Mutations in a minibinder against ribosomal protein L7ae

The target was the 50S ribosomal protein L7ae from Atribacterota.

Target sequence: MGLEELRTAKRVVGMRETQRAIERGRAKKVFVALDVDAPIREAIVALAREKNVPVEYVENARELGRVCGIEVRSSCAAIVEEQKG

Starting binder sequence: PSPEEEYRARQADEMLFAIRLALEAARSGLRRFAERGGHLSPEERRILMLALRIAAEGRRRYHEDFLNQ

Backbone model:
Amino acid sequence: MGLEELRTAKRVVGMRETQRAIERGRAKKVFVALDVDAPIREAIVALAREKNVPVEYVENARELGRVCGIEVRSSCAAIVEEQKG
Amino acid sequence: PSPEEEYRARQADEMLFAIRLALEAARSGLRRFAERGGHLSPEERRILMLALRIAAEGRRRYHEDFLNQ
């Protein structure tokens, strides 16, 4: 488990995309940065738990963004299931 | 706007989004509470109280950290 899984998987990045994936039942695992403001972190974690999606914490948002291939930090990301067979 | 100003704007947007999510979760919990005649399971009660706490802290932090600058 860990960020290596996120690097190679189909994924979405950022709060809005992660929230949509969770609500739509597409998210398989959510990654949340520990170095963001608590309400930001806790809101995503609460949603993921409500929808029974596993959560993994990562130390910082910069590293989370880097693994997802973007040049900026990201507070969260999710591994998603491709809906087309 | 500078990179740091863009970063701060994204942080503010994320905080507002977090507040919205928490308020929607709280609204859902209160609706369920009303529908059940004032009863929630211990887990449902915990989720509702957590949502209310997240929303309250998020609104305080947003005002303190982003509107006062």

All structures and effects described here were predicted by a structural model, and none was verified by measurement.

The starting design served as the first reference. E14I replaced a glutamate in the binder's first helix that lay against target M15 and I40 and hydrogen-bonded to target S75. With this mutation, affinity was predicted to fall sharply. No reliable binding arrangement emerged, so there were no new contacts to read. Isoleucine cannot form a side-chain hydrogen bond, and losing the link to S75 was a likely cause.

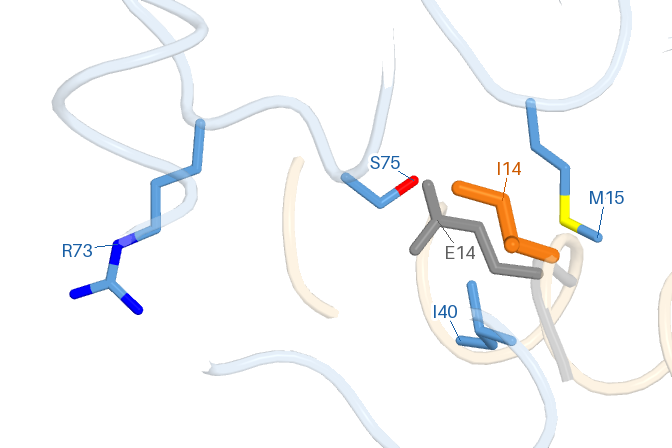
E14I beside target M15, I40, R73 and S75, with the old side chain in gray, the new one in orange and target residues in blue. The close-ups each come from a single predicted structure, whose polar contacts are dashed; the text counts only contacts that most of the models share.

I54Q changed a second-helix isoleucine that rested on target P39, E42 and A43. The computed outcome was a large loss of binding. Again the binder could not be placed with confidence. Glutamine's long, flexible side chain probably fitted poorly against this stretch of target helix.

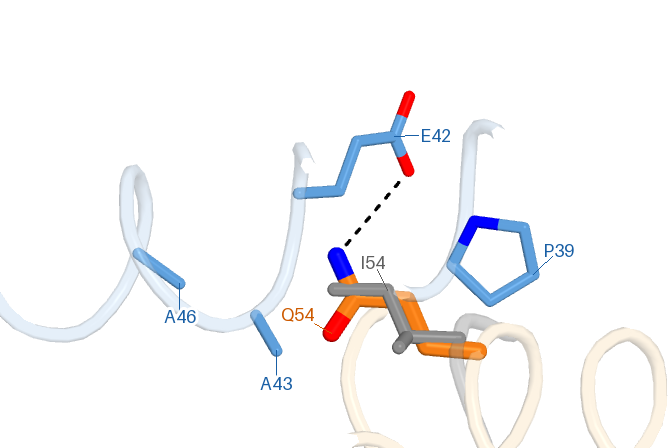
I54Q with target P39, E42, A43 and A46.

A25V enlarged a first-helix alanine that had no steady contact with the target. When it was modeled, the complex was strongly stabilized, and this variant became the reference. The valine reached target L47, while binder L21 gained contacts with target I44 and L47, and binder E43 formed a salt bridge with target R49. The added methyl groups likely filled a hydrophobic gap and helped the neighboring surfaces settle together.

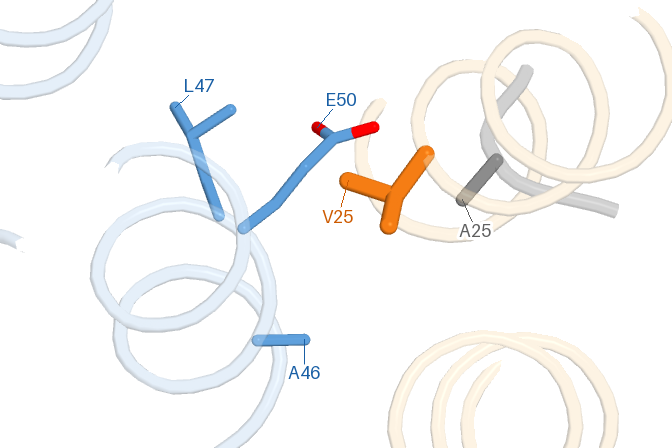
A25V with target A46, L47 and E50.

L21V shortened the leucine one turn away, which now touched target Q19, A43, I44 and L47. Predicted affinity stood about level with that of the reference, which was kept. Valine held on to only A43 and L47, suggesting that a compact aliphatic group on those residues did most of the job.

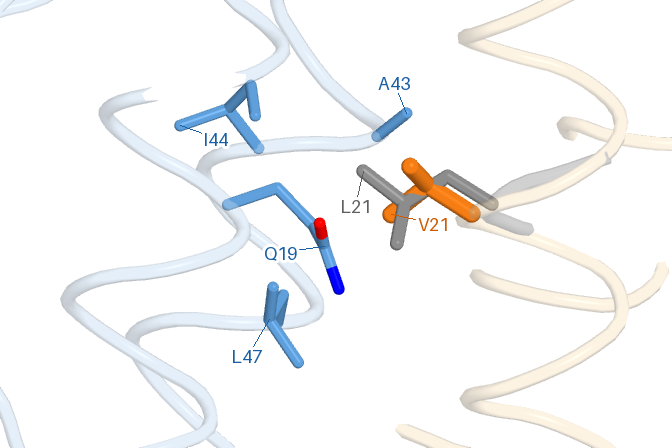
L21V with target Q19, A43, I44 and L47.

E57F put an aromatic ring in place of a second-helix glutamate that only grazed target P39. The predicted direction for binding was downward. The ring settled on P39 and binder L50 met target E42, but the salt bridge between binder R61 and target D37 disappeared. The bulky ring may have disturbed its surroundings more than the added packing could repay.

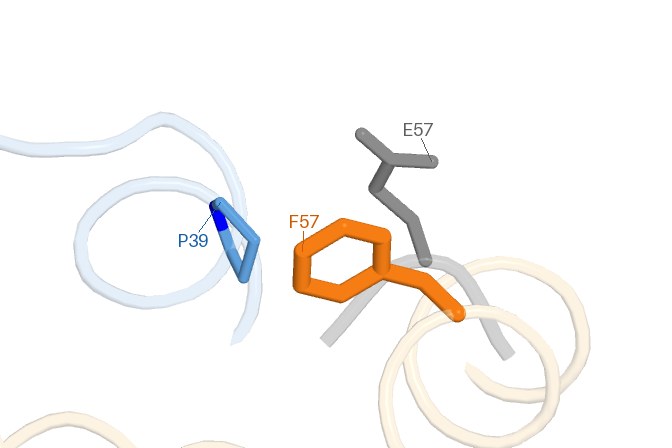
E57F with target P39.

V25I added a carbon to the binder valine lying against target L47. With this change, affinity was expected to stay about the same, so valine remained. Isoleucine touched target A46 as well as L47, but valine had apparently already filled the useful space.

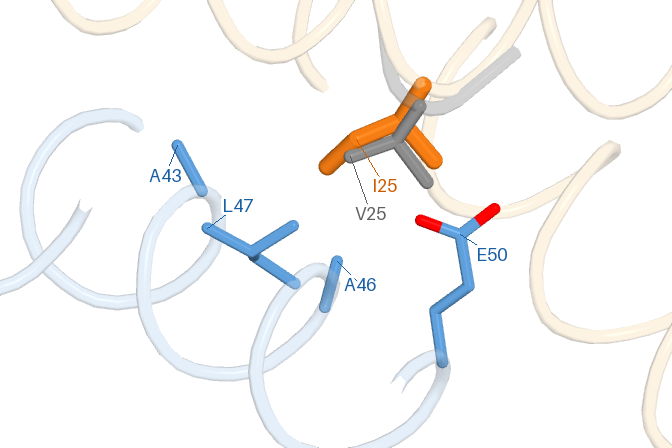
V25I with target A43, A46, L47 and E50.

L21P substituted proline for the leucine that contacted target Q19, A43, I44 and L47. The outcome was a large predicted loss of binding, with no dependable placement of the binder. Proline lacks the backbone amide hydrogen that a helix needs, so it probably distorted the first helix in the middle of the binding face.

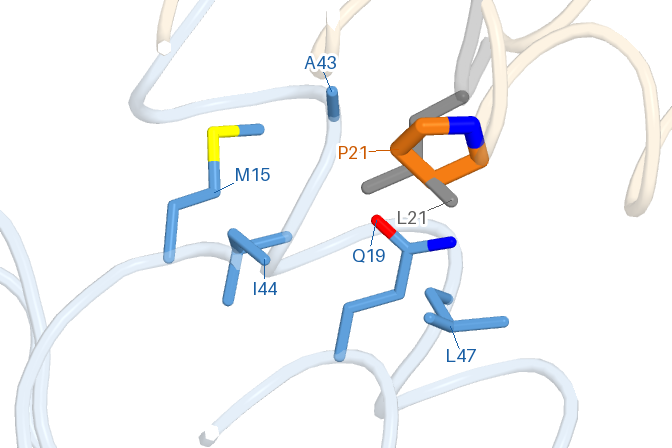
L21P with target M15, Q19, A43, I44 and L47.

A18G removed the methyl group that the first helix pressed against target I40. In the model, the complex was strongly destabilized. Glycine lost I40 and only brushed target M15, P39 and A43. Both the missing packing and glycine's tendency to loosen helices could have contributed.

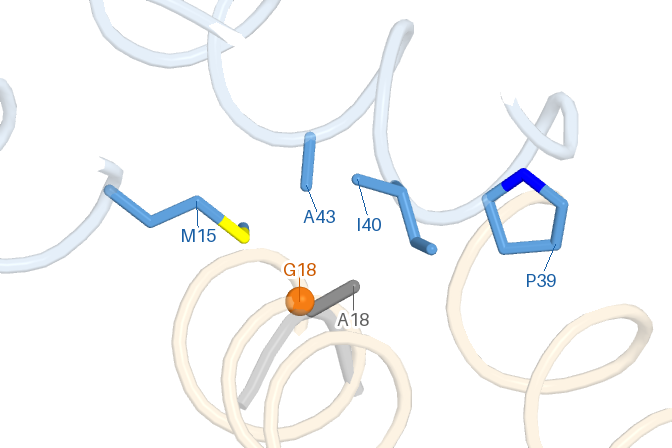
A18G with target M15, P39, I40 and A43.

S28R replaced a first-helix serine that hydrogen-bonded to target E50. Computed affinity stood above that of the reference, and the mutation was carried forward alongside A25V. Arginine formed salt bridges with target E23 and E50. Pairing with both glutamates apparently outweighed its closeness to the positive charge of target K51.

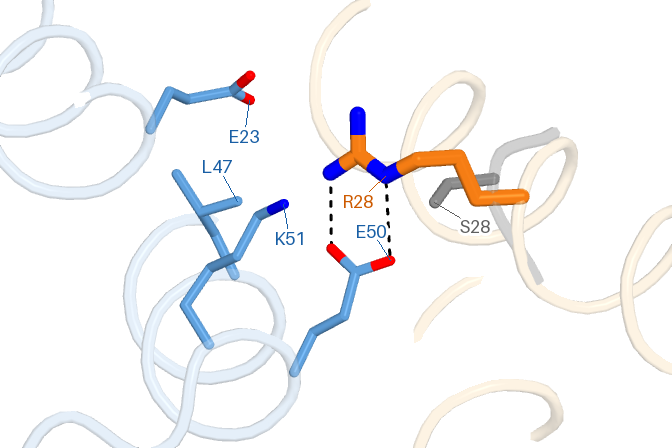
S28R with target E23, L47, E50 and K51.

L21F introduced a ring where the binder's leucine met target Q19, A43, I44 and L47. Predicted binding went steeply downward. Phenylalanine lay against target M15 and Q19, giving up A43, I44 and L47, although binder V25 gained a contact with target E50. The ring was probably too large for the leucine's niche and turned away from it.

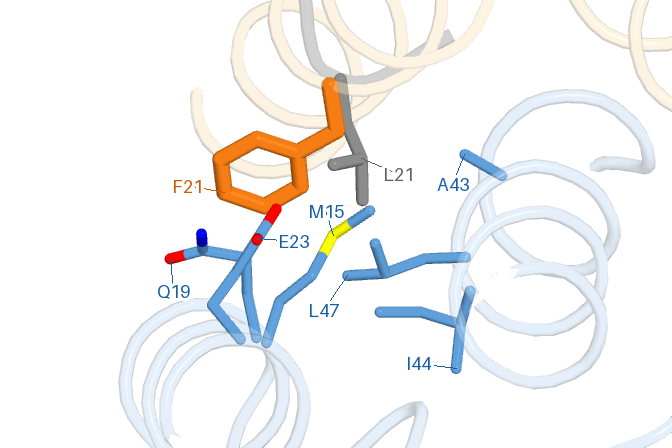
L21F with target M15, Q19, E23, A43, I44 and L47.

R28D reversed the charge of the binder arginine that bridged target E23 and E50. With this mutation, affinity was expected to decrease. Both salt bridges vanished, and the aspartate sat near E50, where repulsion likely took the place of attraction.

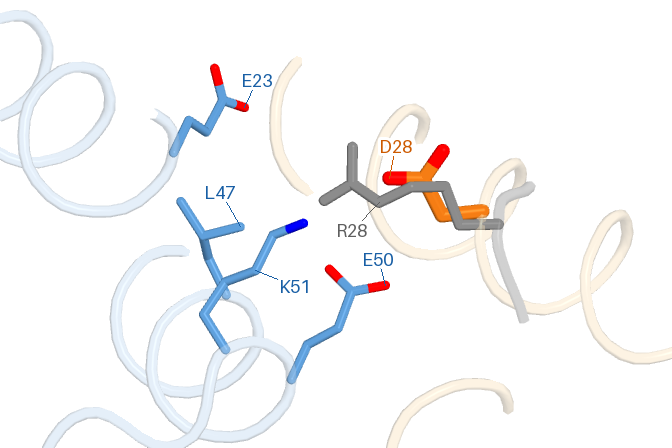
R28D with target E23, L47, E50 and K51.

R28K kept a positive charge at the same position, where arginine paired with target E23 and E50. The modeled outcome was a loss of binding. Lysine retained the bridge to E23 and stayed close to target K51, but no longer paired with E50. Charge alone seemed insufficient, perhaps because spanning both glutamates took arginine's broad guanidinium group.

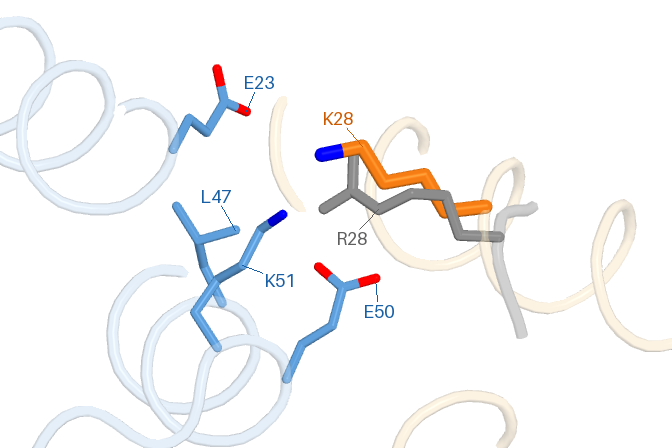
R28K with target E23, L47, E50 and K51.

L50K placed a charge on the second helix, where leucine had touched target A46. When it was modeled, the complex was essentially unaffected, and leucine was kept. Lysine lay along target E42 and formed a salt bridge with it, while binder R46 no longer sat close to the like-charged target R49. These gains may have been offset by the lost A46 contact and the cost of drawing charged groups out of water.

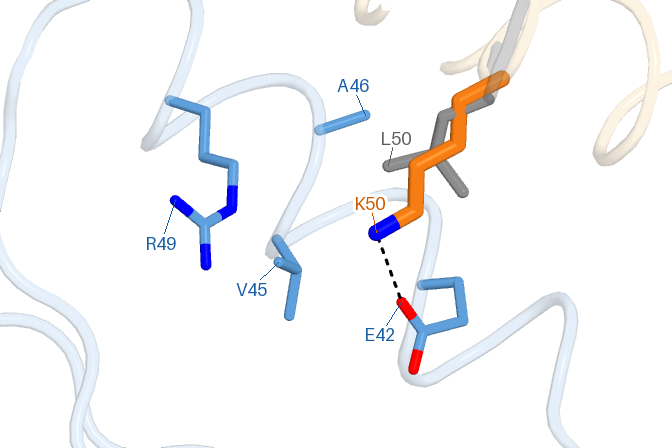
L50K with target E42, V45, A46 and R49.

R61H replaced the second-helix arginine that formed a salt bridge with target D37. Predicted affinity stood below that of the reference. Histidine made no lasting contact with the target, although binder L50 picked up target E42. The likely problem was that position 61 gave up its interaction without forming another.

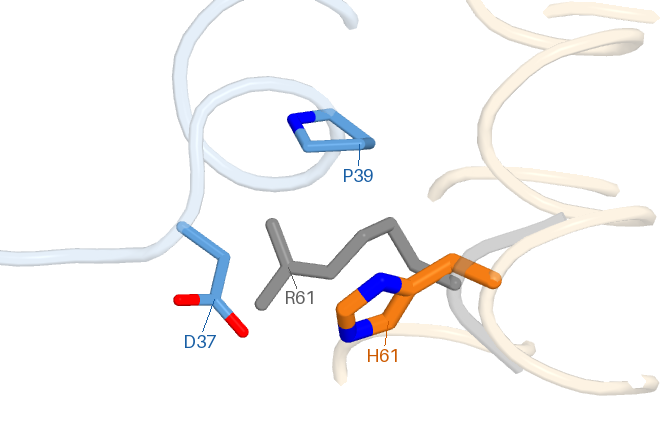
R61H with target D37 and P39.

I54T put a smaller, more polar residue where the binder's isoleucine met target P39, E42 and A43. The computed direction for binding was upward, and this variant became the reference. Threonine kept the same partners, while binder V25 gained target A46 and binder L50 gained target E42. Threonine branches near the backbone as isoleucine does, so it may have preserved the local fit while letting the helices approach more closely.

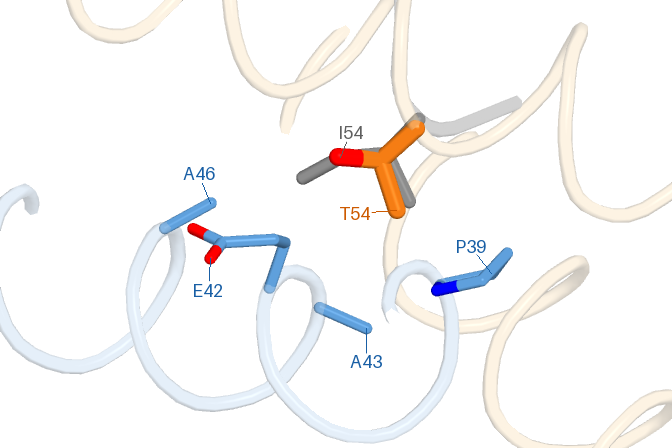
I54T with target P39, E42, A43 and A46.

V25I was tried on this new reference, in which the valine touched target A46, L47 and E50. Affinity was again expected to stay put, and the mutation was not kept. Isoleucine contacted A46 and L47 but not E50, and binder L21 lost target I44. The extra bulk seemed to rearrange the packing without improving it.

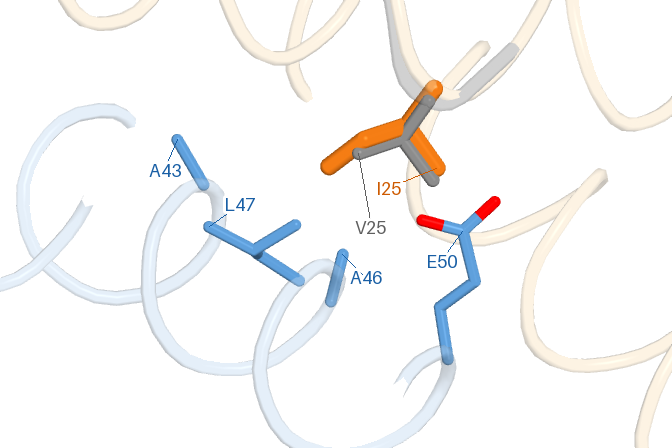
V25I with target A43, A46, L47 and E50.

E57D shortened the binder glutamate that by now rested on target P39. The predicted outcome was no real change in binding, so glutamate stayed. Aspartate only skimmed P39, while binder R61 added packing against target D37. Either these small changes canceled, or the contact from position 57 was worth little.

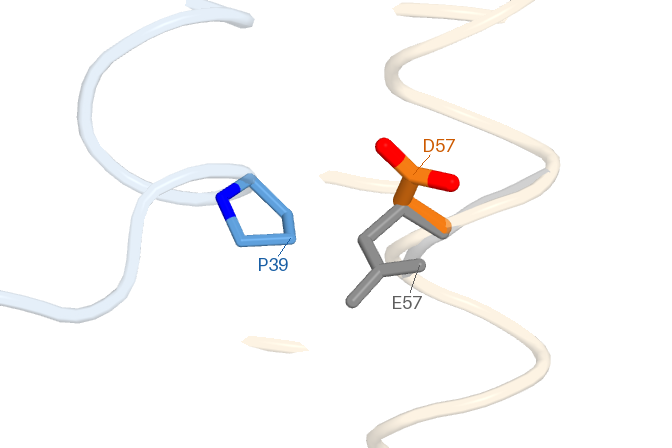
E57D with target P39.

R61I exchanged the binder arginine paired with target D37 for a branched hydrophobic residue. In the model, the complex was about as stable as before, and arginine was retained. Isoleucine gave up the salt bridge and leaned on target P39 instead, which suggested that nonpolar packing could stand in for the charge pair.

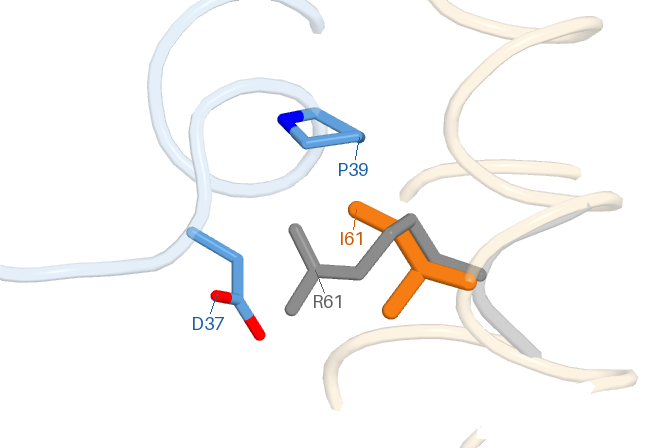
R61I with target D37 and P39.

The best design overall carried A25V, S28R and I54T. It was predicted to bind far better than the starting design, and its interface was modeled with confidence.

Final binder sequence: PSPEEEYRARQADEMLFAIRLALEVARRGLRRFAERGGHLSPEERRILMLALRTAAEGRRRYHEDFLNQ

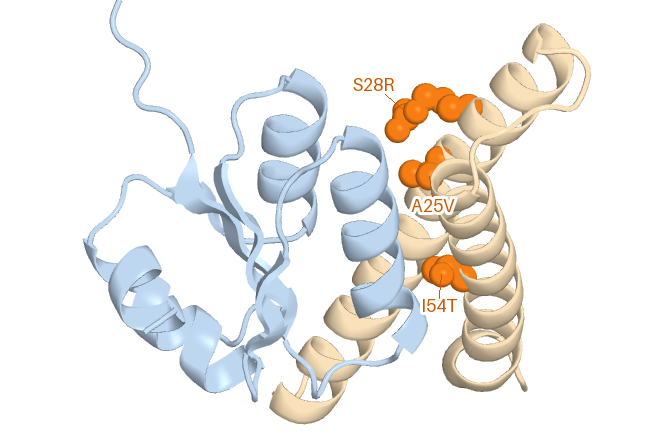
The whole final complex, with the target in pale blue, the binder in pale orange and the side chains that differ from the start as orange spheres.

Taken together, the predictions favored a first helix with closely fitted nonpolar side chains against target I40, A43, I44 and L47. That meant alanine over glycine at binder position 18, leucine or valine at 21, and valine or isoleucine over alanine at 25. Polar contacts flanked this strip, with binder E14 hydrogen-bonding to target S75 at one end and binder R28 bridging target E23 and E50 at the other. Binder M15, F17, R32, E43 and I47 also contacted the target in the final model, but their importance went untested.

On the second helix, the predictions favored a short, branched residue at position 54, with threonine ahead of isoleucine against target P39, E42 and A43. Nearby binder positions were more forgiving: 50 accepted leucine or lysine, 57 glutamate or aspartate, and 61 either arginine paired with target D37 or isoleucine against target P39.

The binder changes to avoid most, judging by predicted binding, were isoleucine at 14, glycine at 18, proline or phenylalanine at 21, and glutamine at 54. Smaller but clear predicted losses came from aspartate or lysine in place of arginine at 28, phenylalanine at 57, and histidine at 61.